**Interviewer:** The target is a bacterial short-chain-enoyl-CoA hydratase, and the site lies mostly on its loops.

Its sequence is: MGFVKLEQQGSVGILTIDRPEALNALNSQVLADLDATLDQIEANESIYVVILTGAGRSFVAGADIAEMKEFSSIDGKRFGVRGGSVFLKLENLSKPVIAAINGFALGGGCELAMSCDIRLASEKAKFGQPEVGLGITPGFGGTQRLPRIVGVSKAMELILTGKVIGASEAQTIGLVSYVYPPEELMDKALELANAICQNAQIAVCESKKCIRMGMQTDIATGSAFEAEAFGVTCGTADKNEGMGAFLEKRAEKHFQNK

The starting nanobody, numbered sequentially, is: QVQLQESGGGLVQPGGSLRLSCAASGGTFVTIDMSWVRQAPGEGREWVSSIDWEDGTTFYADSVKGRFTIARDNVKNTLYLLMDSLKSDDTAVYYCAKADFNPNGLIRVHWGQGTQVTVSS

Backbone model:
Amino acid sequence: MGFVKLEQQGSVGILTIDRPEALNALNSQVLADLDATLDQIEANESIYVVILTGAGRSFVAGADIAEMKEFSSIDGKRFGVRGGSVFLKLENLSKPVIAAINGFALGGGCELAMSCDIRLASEKAKFGQPEVGLGITPGFGGTQRLPRIVGVSKAMELILTGKVIGASEAQTIGLVSYVYPPEELMDKALELANAICQNAQIAVCESKKCIRMGMQTDIATGSAFEAEAFGVTCGTADKNEGMGAFLEKRAEKHFQNK
Amino acid sequence: QVQLQESGGGLVQPGGSLRLSCAASGGTFVTIDMSWVRQAPGEGREWVSSIDWEDGTTFYADSVKGRFTIARDNVKNTLYLLMDSLKSDDTAVYYCAKADFNPNGLIRVHWGQGTQVTVSS
Repeated sequence: MGFVKLEQQGSVGILTIDRPEALNALNSQVLADLDATLDQIEANESIYVVILTGAGRSFVAGADIAEMKEFSSIDGKRFGVRGGSVFLKLENLSKPVIAAINGFALGGGCELAMSCDIRLASEKAKFGQPEVGLGITPGFGGTQRLPRIVGVSKAMELILTGKVIGASEAQTIGLVSYVYPPEELMDKALELANAICQNAQIAVCESKKCIRMGMQTDIATGSAFEAEAFGVTCGTADKNEGMGAFLEKRAEKHFQNK
Repeated sequence: QVQLQESGGGLVQPGGSLRLSCAASGGTFVTIDMSWVRQAPGEGREWVSSIDWEDGTTFYADSVKGRFTIARDNVKNTLYLLMDSLKSDDTAVYYCAKADFNPNGLIRVHWGQGTQVTVSS
């Protein structure tokens, strides 16, 4: 049994980091298990949307310090490259990923949360990039994703102080979309996931791709890419169903994802 | 320096009950949570239960839900585990773990020496 659990509820895949005795800290095996599970999700046509969460008290409370303490310079670089590549795979997954941040999201855990498409948080959630307090930098893309999400000045403050913020402040600065009582978090994540599942999935996946790729280039190039994706979706059966249902004033739509 | 002292283990018949205690002392950091983790012979460590030290919210592994109750006493700085309806599968060394938070945003987990629980007819 690996450190990453996948279970399915309808068309929603629930991806759980399952190392609660270590507050779900990321080690090399957790990263390998996540990497393999992402490949399984990508290949599974019955999963439309993913919810990522942590077992127990924590989302992910960082990388495993005991493992890292023994690292040479080369070991550290390799670990950063490995974790960075897995988080890019998550970011570029064809399917939307909702982080249900049930508790601590610190260091690598904050970086994992930022690799998801949408972030929902428990009132108990805490966020931070505390790596400078250990004498190291963030290693899994925090110096890149955080300023893009919350702006450079706030990202500098958080990373350079290593300070930890609560869920309310995380929402205020744009790191998370919504904050809920802990007992409601998964229900709200499922509600959002199911709302996405009701739409045409080719259009959903193409829309995510447009946003992700467009943000890496200028607006003119991103718009040209979007026009190509728009054209692709115009050729789907689901376009005909969606527009047909609208014109016929039918409430029910029967998407086939083709 | 944080020190954790578990007690209350022993031999018990199936269906019986035990109450474990873990007294915590020392340390200057803010406690995030405390947990029980068990290790059966020849097995890896298995998380059992946690309690948020600030607000008392409890979490349980599926294997113990409905049978075990975790509790805290903030005045005595003591963690408890009430184990009911014990099964032979519950035979293990039970460890207390304390997760502390320092002002620089680092988390450190401290472990006790463990107490043996044996469920045997």

What is the evidence?

**Designer:** Structures and binding changes alike are computed, not measured. Each candidate carries binder substitutions and is compared with the parent sequence, the best design so far.

**Interviewer:** Is Phe101Met with Val109His, both in CDR3, an improvement or a regression?

**Designer:** A predicted improvement, and both are kept. Position 101 trades the target's Val164 for its Phe104. Valine at 109 only grazes target Leu23, whereas the larger histidine rests against both Ala22 and Leu23. Either substitution could be responsible.

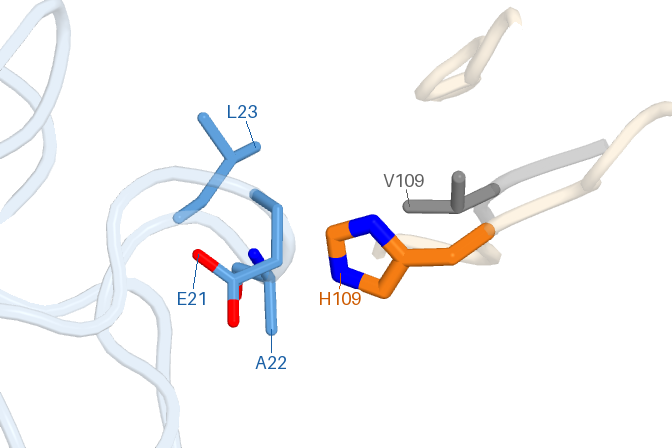
Val109His, with the old side chain gray, the new one orange and target Glu21, Ala22 and Leu23 blue. Only one of the repeated predictions is pictured each time, with dashes for its possible hydrogen bonds; the text goes by what most predictions agree on, which may be fewer bonds.

**Interviewer:** True or false: Leu106Ile with Ile107Pro, in CDR3, would outperform the parent sequence.

**Designer:** False, it is predicted to underperform. Position 106 keeps target Leu134 but loses Pro130 and Gly133, while 107 keeps target Leu23 but loses the target's Leu106. Thinner hydrophobic contact may explain it.

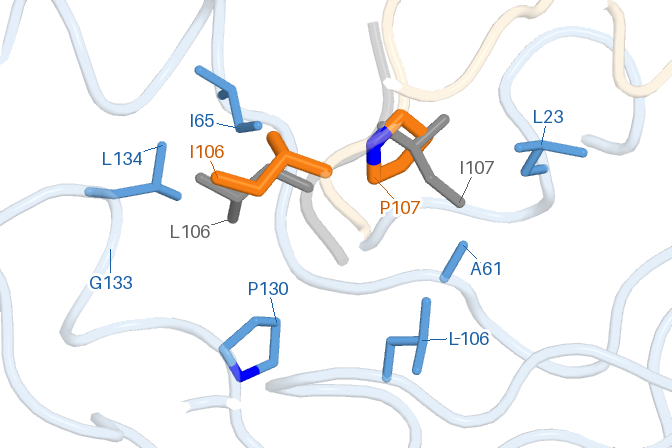
Leu106Ile and Ile107Pro near target Leu23, Pro130 and Leu134.

**Interviewer:** Suppose Asn104Lys and Leu106Ile are present. Is this a poorer binder?

**Designer:** No, it is modelled as about equally good. Asparagine and lysine alike only brush target Pro130 and Gly162, so the added CDR3 charge apparently finds no partner. Ile106 holds target Pro130 and Leu134.

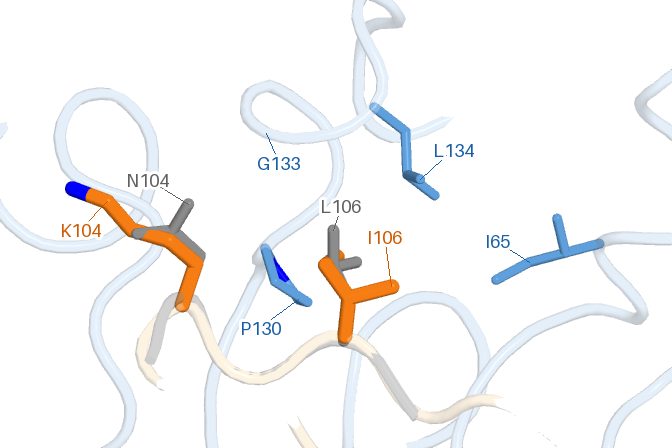
Asn104Lys and Leu106Ile with target Pro130, Gly133 and Leu134.

**Interviewer:** Do Asp52Trp in CDR2 and Gly105Ile in CDR3 bring an improvement or a regression?

**Designer:** A large predicted regression. In the parent sequence, Asp52 forms salt bridges with target Arg57 and Lys124, and Gly105 skims target Leu106, Pro130 and Val164. The candidate cannot be placed reliably, so lost charge and crowding are only possible causes.

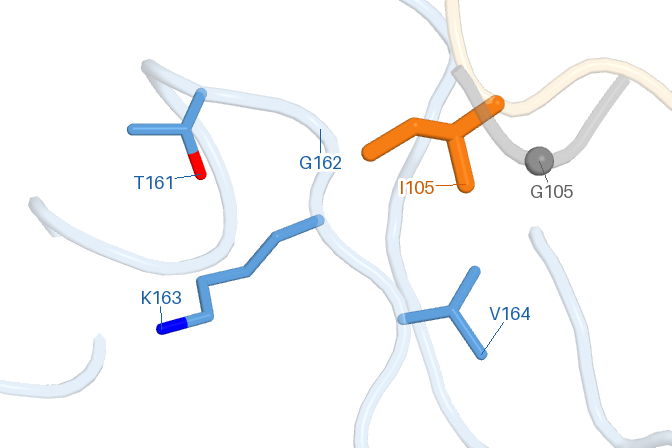
Gly105Ile with target Gly162 and Val164.

**Interviewer:** True or false: Leu106Ile alone would beat the parent sequence.

**Designer:** False, the two tie in the predictions, so leucine stays. Isoleucine gives up target Gly133 but retains Pro130 and Leu134, suggesting that either isomer suits this hydrophobic patch.

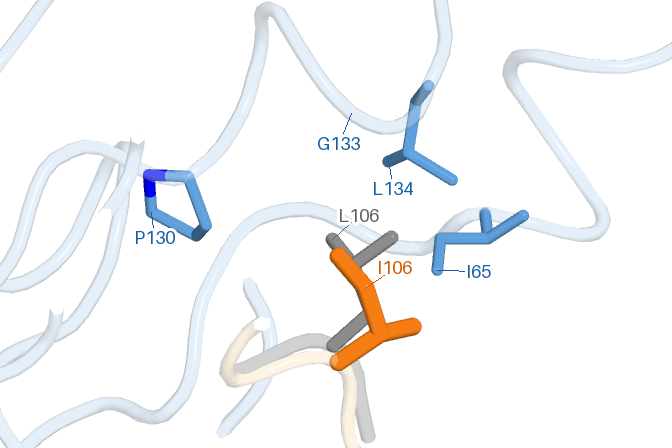
Leu106Ile beside target Pro130, Gly133 and Leu134.

**Interviewer:** Suppose Phe59Ser in CDR2 accompanies Leu106Trp. Does binding suffer?

**Designer:** Yes, it is predicted to be far poorer. Phe59 normally lies against target Gly56 and Arg57. Serine may be too small to cover them, or tryptophan too bulky beside target Pro130 and Leu134, but no dependable arrangement emerges to say.

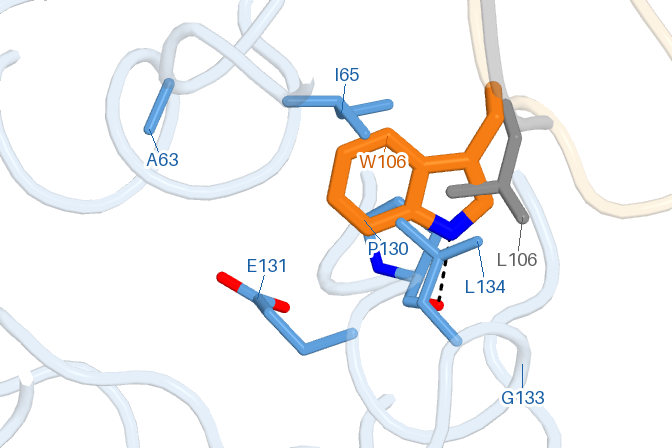
Leu106Trp with target Ile65, Pro130 and Leu134.

**Interviewer:** Is Asp52Met with Asn104Val a step forward or back?

**Designer:** A long predicted step back. Methionine cannot reproduce the salt bridges to target Arg57 and Lys124, while Asn104 has little contact to lose. That hints at the charge, though the candidate's placement is uncertain and valine may contribute.

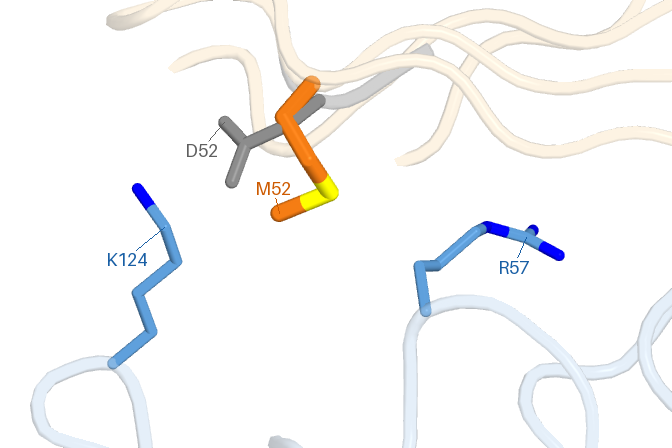
Asp52Met with target Arg57 and Lys124.

**Interviewer:** True or false: Asp55Gln in CDR2 with Met101Val would outperform the parent sequence.

**Designer:** False, it is expected to fall far short. Glutamine lacks the charge that pairs Asp55 with target Lys124, and valine may not reach target Phe104 as methionine does. Without a trustworthy complex, both explanations remain inferences.

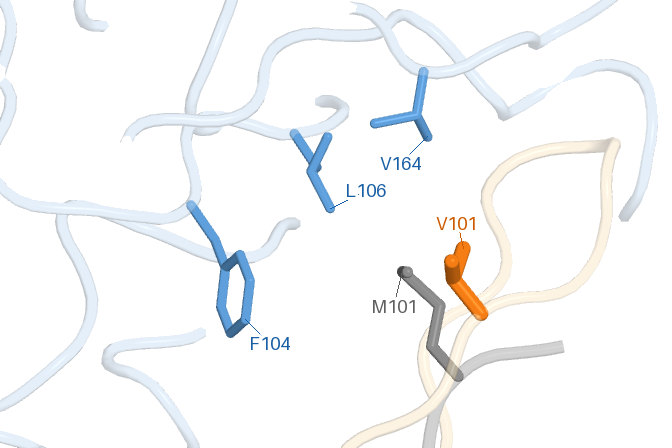
Met101Val with target Phe104, Leu106 and Val164.

**Interviewer:** Suppose Phe59Leu comes alone. Is the binder poorer?

**Designer:** Yes, predicted binding is poorer. Leucine keeps target Arg57 but loses Gly56, and the binder's Asp33 slips away from target Leu23 and Arg57. A flat ring probably covers this glycine-containing loop better than a branched chain.

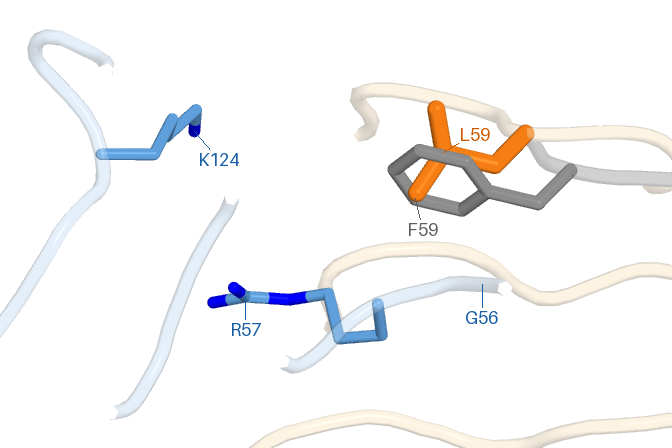
Phe59Leu beside target Gly56 and Arg57.

**Interviewer:** Is Asp52Trp with Thr57Asp, both in CDR2, an improvement or a regression?

**Designer:** A predicted regression. Trp52 leans on target Arg57 and Phe104 but forfeits aspartate's salt bridges. The binder's Asp57 turns threonine's hydrogen bond with target Lys124 into a salt bridge, which apparently does not compensate.

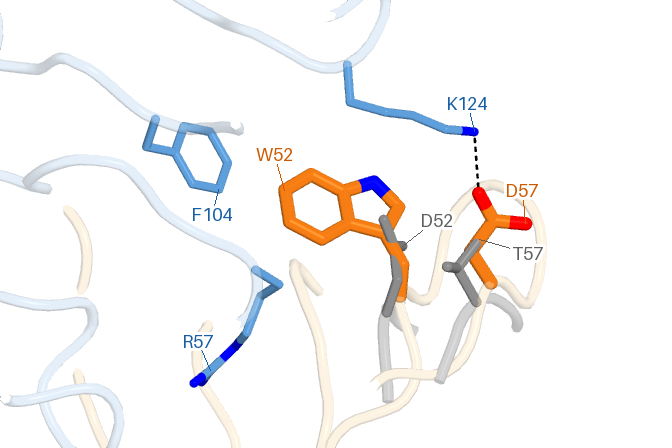
Asp52Trp and Thr57Asp near target Arg57, Phe104 and Lys124.

**Interviewer:** True or false: Asp33Val in CDR1 with Leu106Ile would outperform the parent sequence.

**Designer:** True, by a wide predicted margin, and both carry forward. Asp33 touches target Leu23 and Arg57, whereas valine meets just Leu23. Ile106 again holds target Pro130 and Leu134. Since Leu106Ile alone ties, valine probably drives the gain, by replacing a charge beside a hydrophobic residue. Elsewhere, the binder's Ser35 gains target Glu21, and its Arg45 reaches target Phe3 and hydrogen-bonds to the Asp18 backbone.

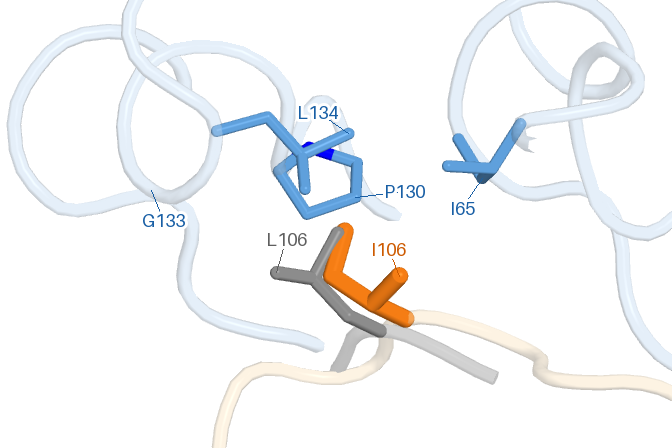
Leu106Ile with target Ile65, Pro130 and Leu134.

**Interviewer:** Suppose Phe59Asn and His109Trp are added. Does binding weaken?

**Designer:** Yes, sharply, in the predictions. Asparagine scarcely reaches target Gly56 and Arg57. Tryptophan spreads from target Ala22 onto Glu21 and Leu23, but the binder's Ile32, Ser35 and Val37 lose contacts there. It may simply displace its neighbours.

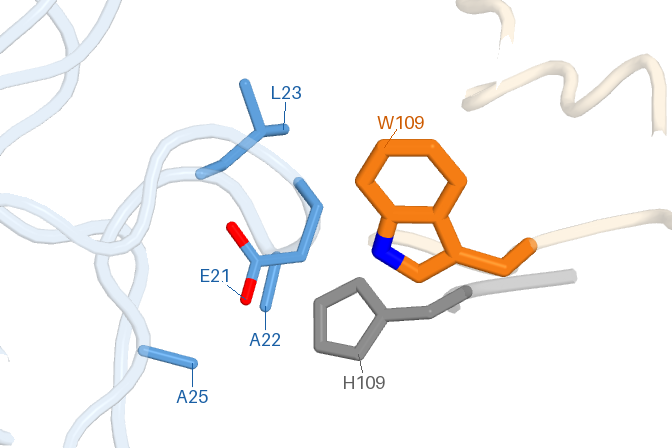
His109Trp beside target Glu21, Ala22 and Leu23.

**Interviewer:** Is Ile107Pro alone an improvement or a regression?

**Designer:** A predicted improvement, and it joins the parent sequence. Proline keeps target Ala61 and loses Leu23, so contacts do not explain the gain; it may stiffen CDR3 usefully. The same Ile106 and Pro107 pair fares worse with Asp33, suggesting that the benefit depends on Val33.

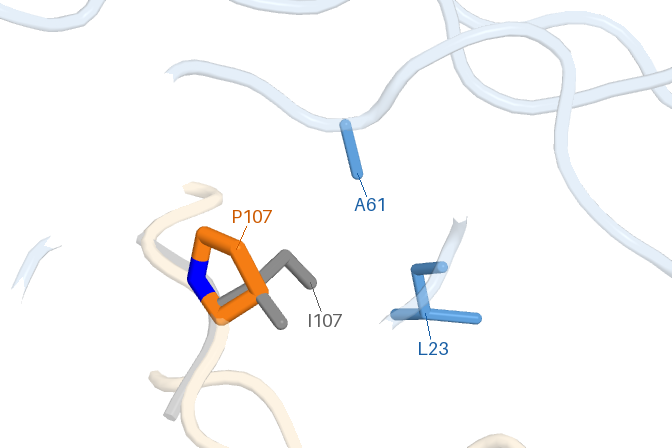
Ile107Pro near target Leu23 and Ala61.

**Interviewer:** True or false: Ile32Leu with Ser35Asp, in CDR1, would beat the parent sequence.

**Designer:** False, it is predicted to do far worse. Ile32 sits against target Leu23 and Phe104, and Ser35 against target Glu21. Aspartate could repel that glutamate, and leucine might fit differently, but the new geometry is unresolved.

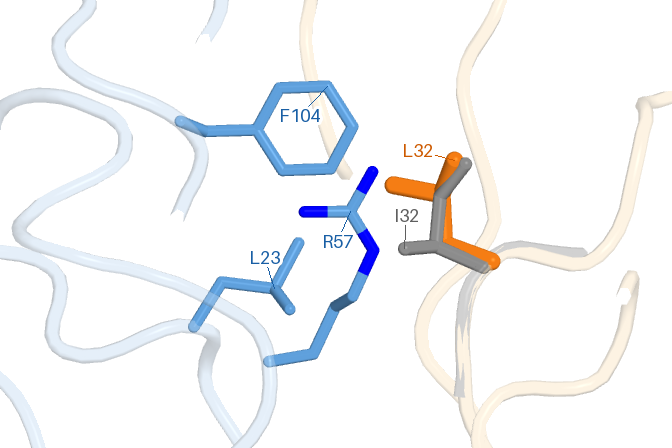
Ile32Leu, laid onto the earlier design's pose, with target Leu23, Arg57 and Phe104.

**Interviewer:** Suppose CDR3 carries Ala97Asn and Gly105Leu. Is this a poorer binder?

**Designer:** Yes, it is modelled as poorer. Both positions go from glancing to closer contact, Asn97 with target Glu21 and Leu105 with target Val164, yet the binder's Met101 loses target Leu106. The extra bulk may distort the loop.

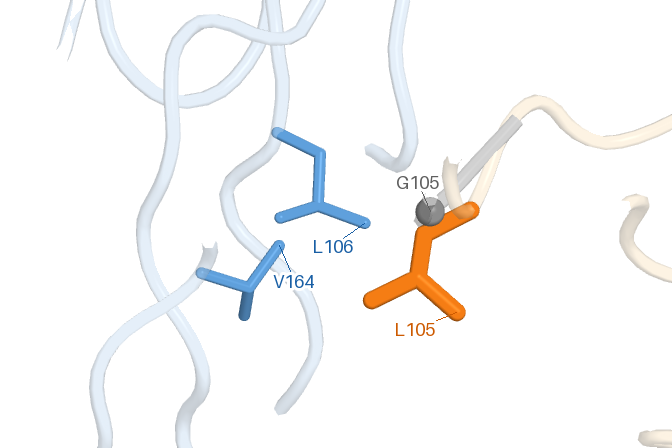
Gly105Leu near target Leu106 and Val164.

**Interviewer:** Which design is best overall?

**Designer:** The one combining Asp33Val, Phe101Met, Leu106Ile, Ile107Pro and Val109His. It is predicted to bind far better than the start, with a confidently modelled interface.

Its sequence is: QVQLQESGGGLVQPGGSLRLSCAASGGTFVTIVMSWVRQAPGEGREWVSSIDWEDGTTFYADSVKGRFTIARDNVKNTLYLLMDSLKSDDTAVYYCAKADMNPNGIPRHHWGQGTQVTVSS

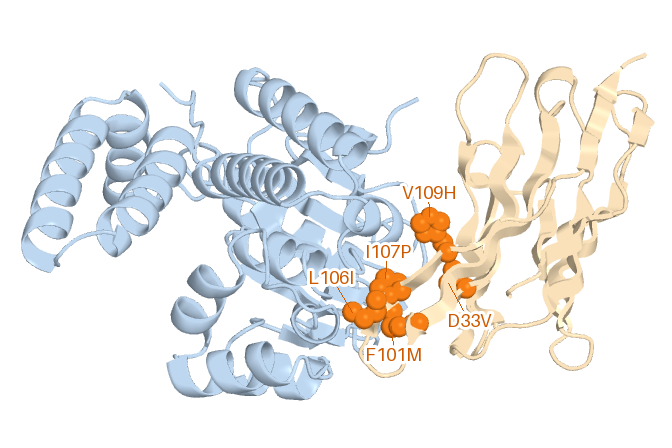
The final complex, target pale blue and binder pale orange, with side chains that differ from the start as orange spheres.

**Interviewer:** What does this target want from a binder?

**Designer:** The predictions favor hydrophobic side chains of moderate size: Ile32 and Val33 against target Leu23, Met101 against target Phe104 and Leu106, and leucine or isoleucine at 106 against target Pro130 and Leu134. Alongside Val33, they prefer Pro107 by target Ala61, while His109 covers target Ala22. In CDR2, they favor aromatic Phe59 over target Gly56 and Arg57, and acidic Asp52 and Asp55 facing target Arg57 and Lys124.

They disfavor losing the ring at 59. On the weaker evidence of paired substitutions, they also discourage removing those acids, placing an acid beside target Glu21, and adding bulk at binder positions 105, 106 or 109.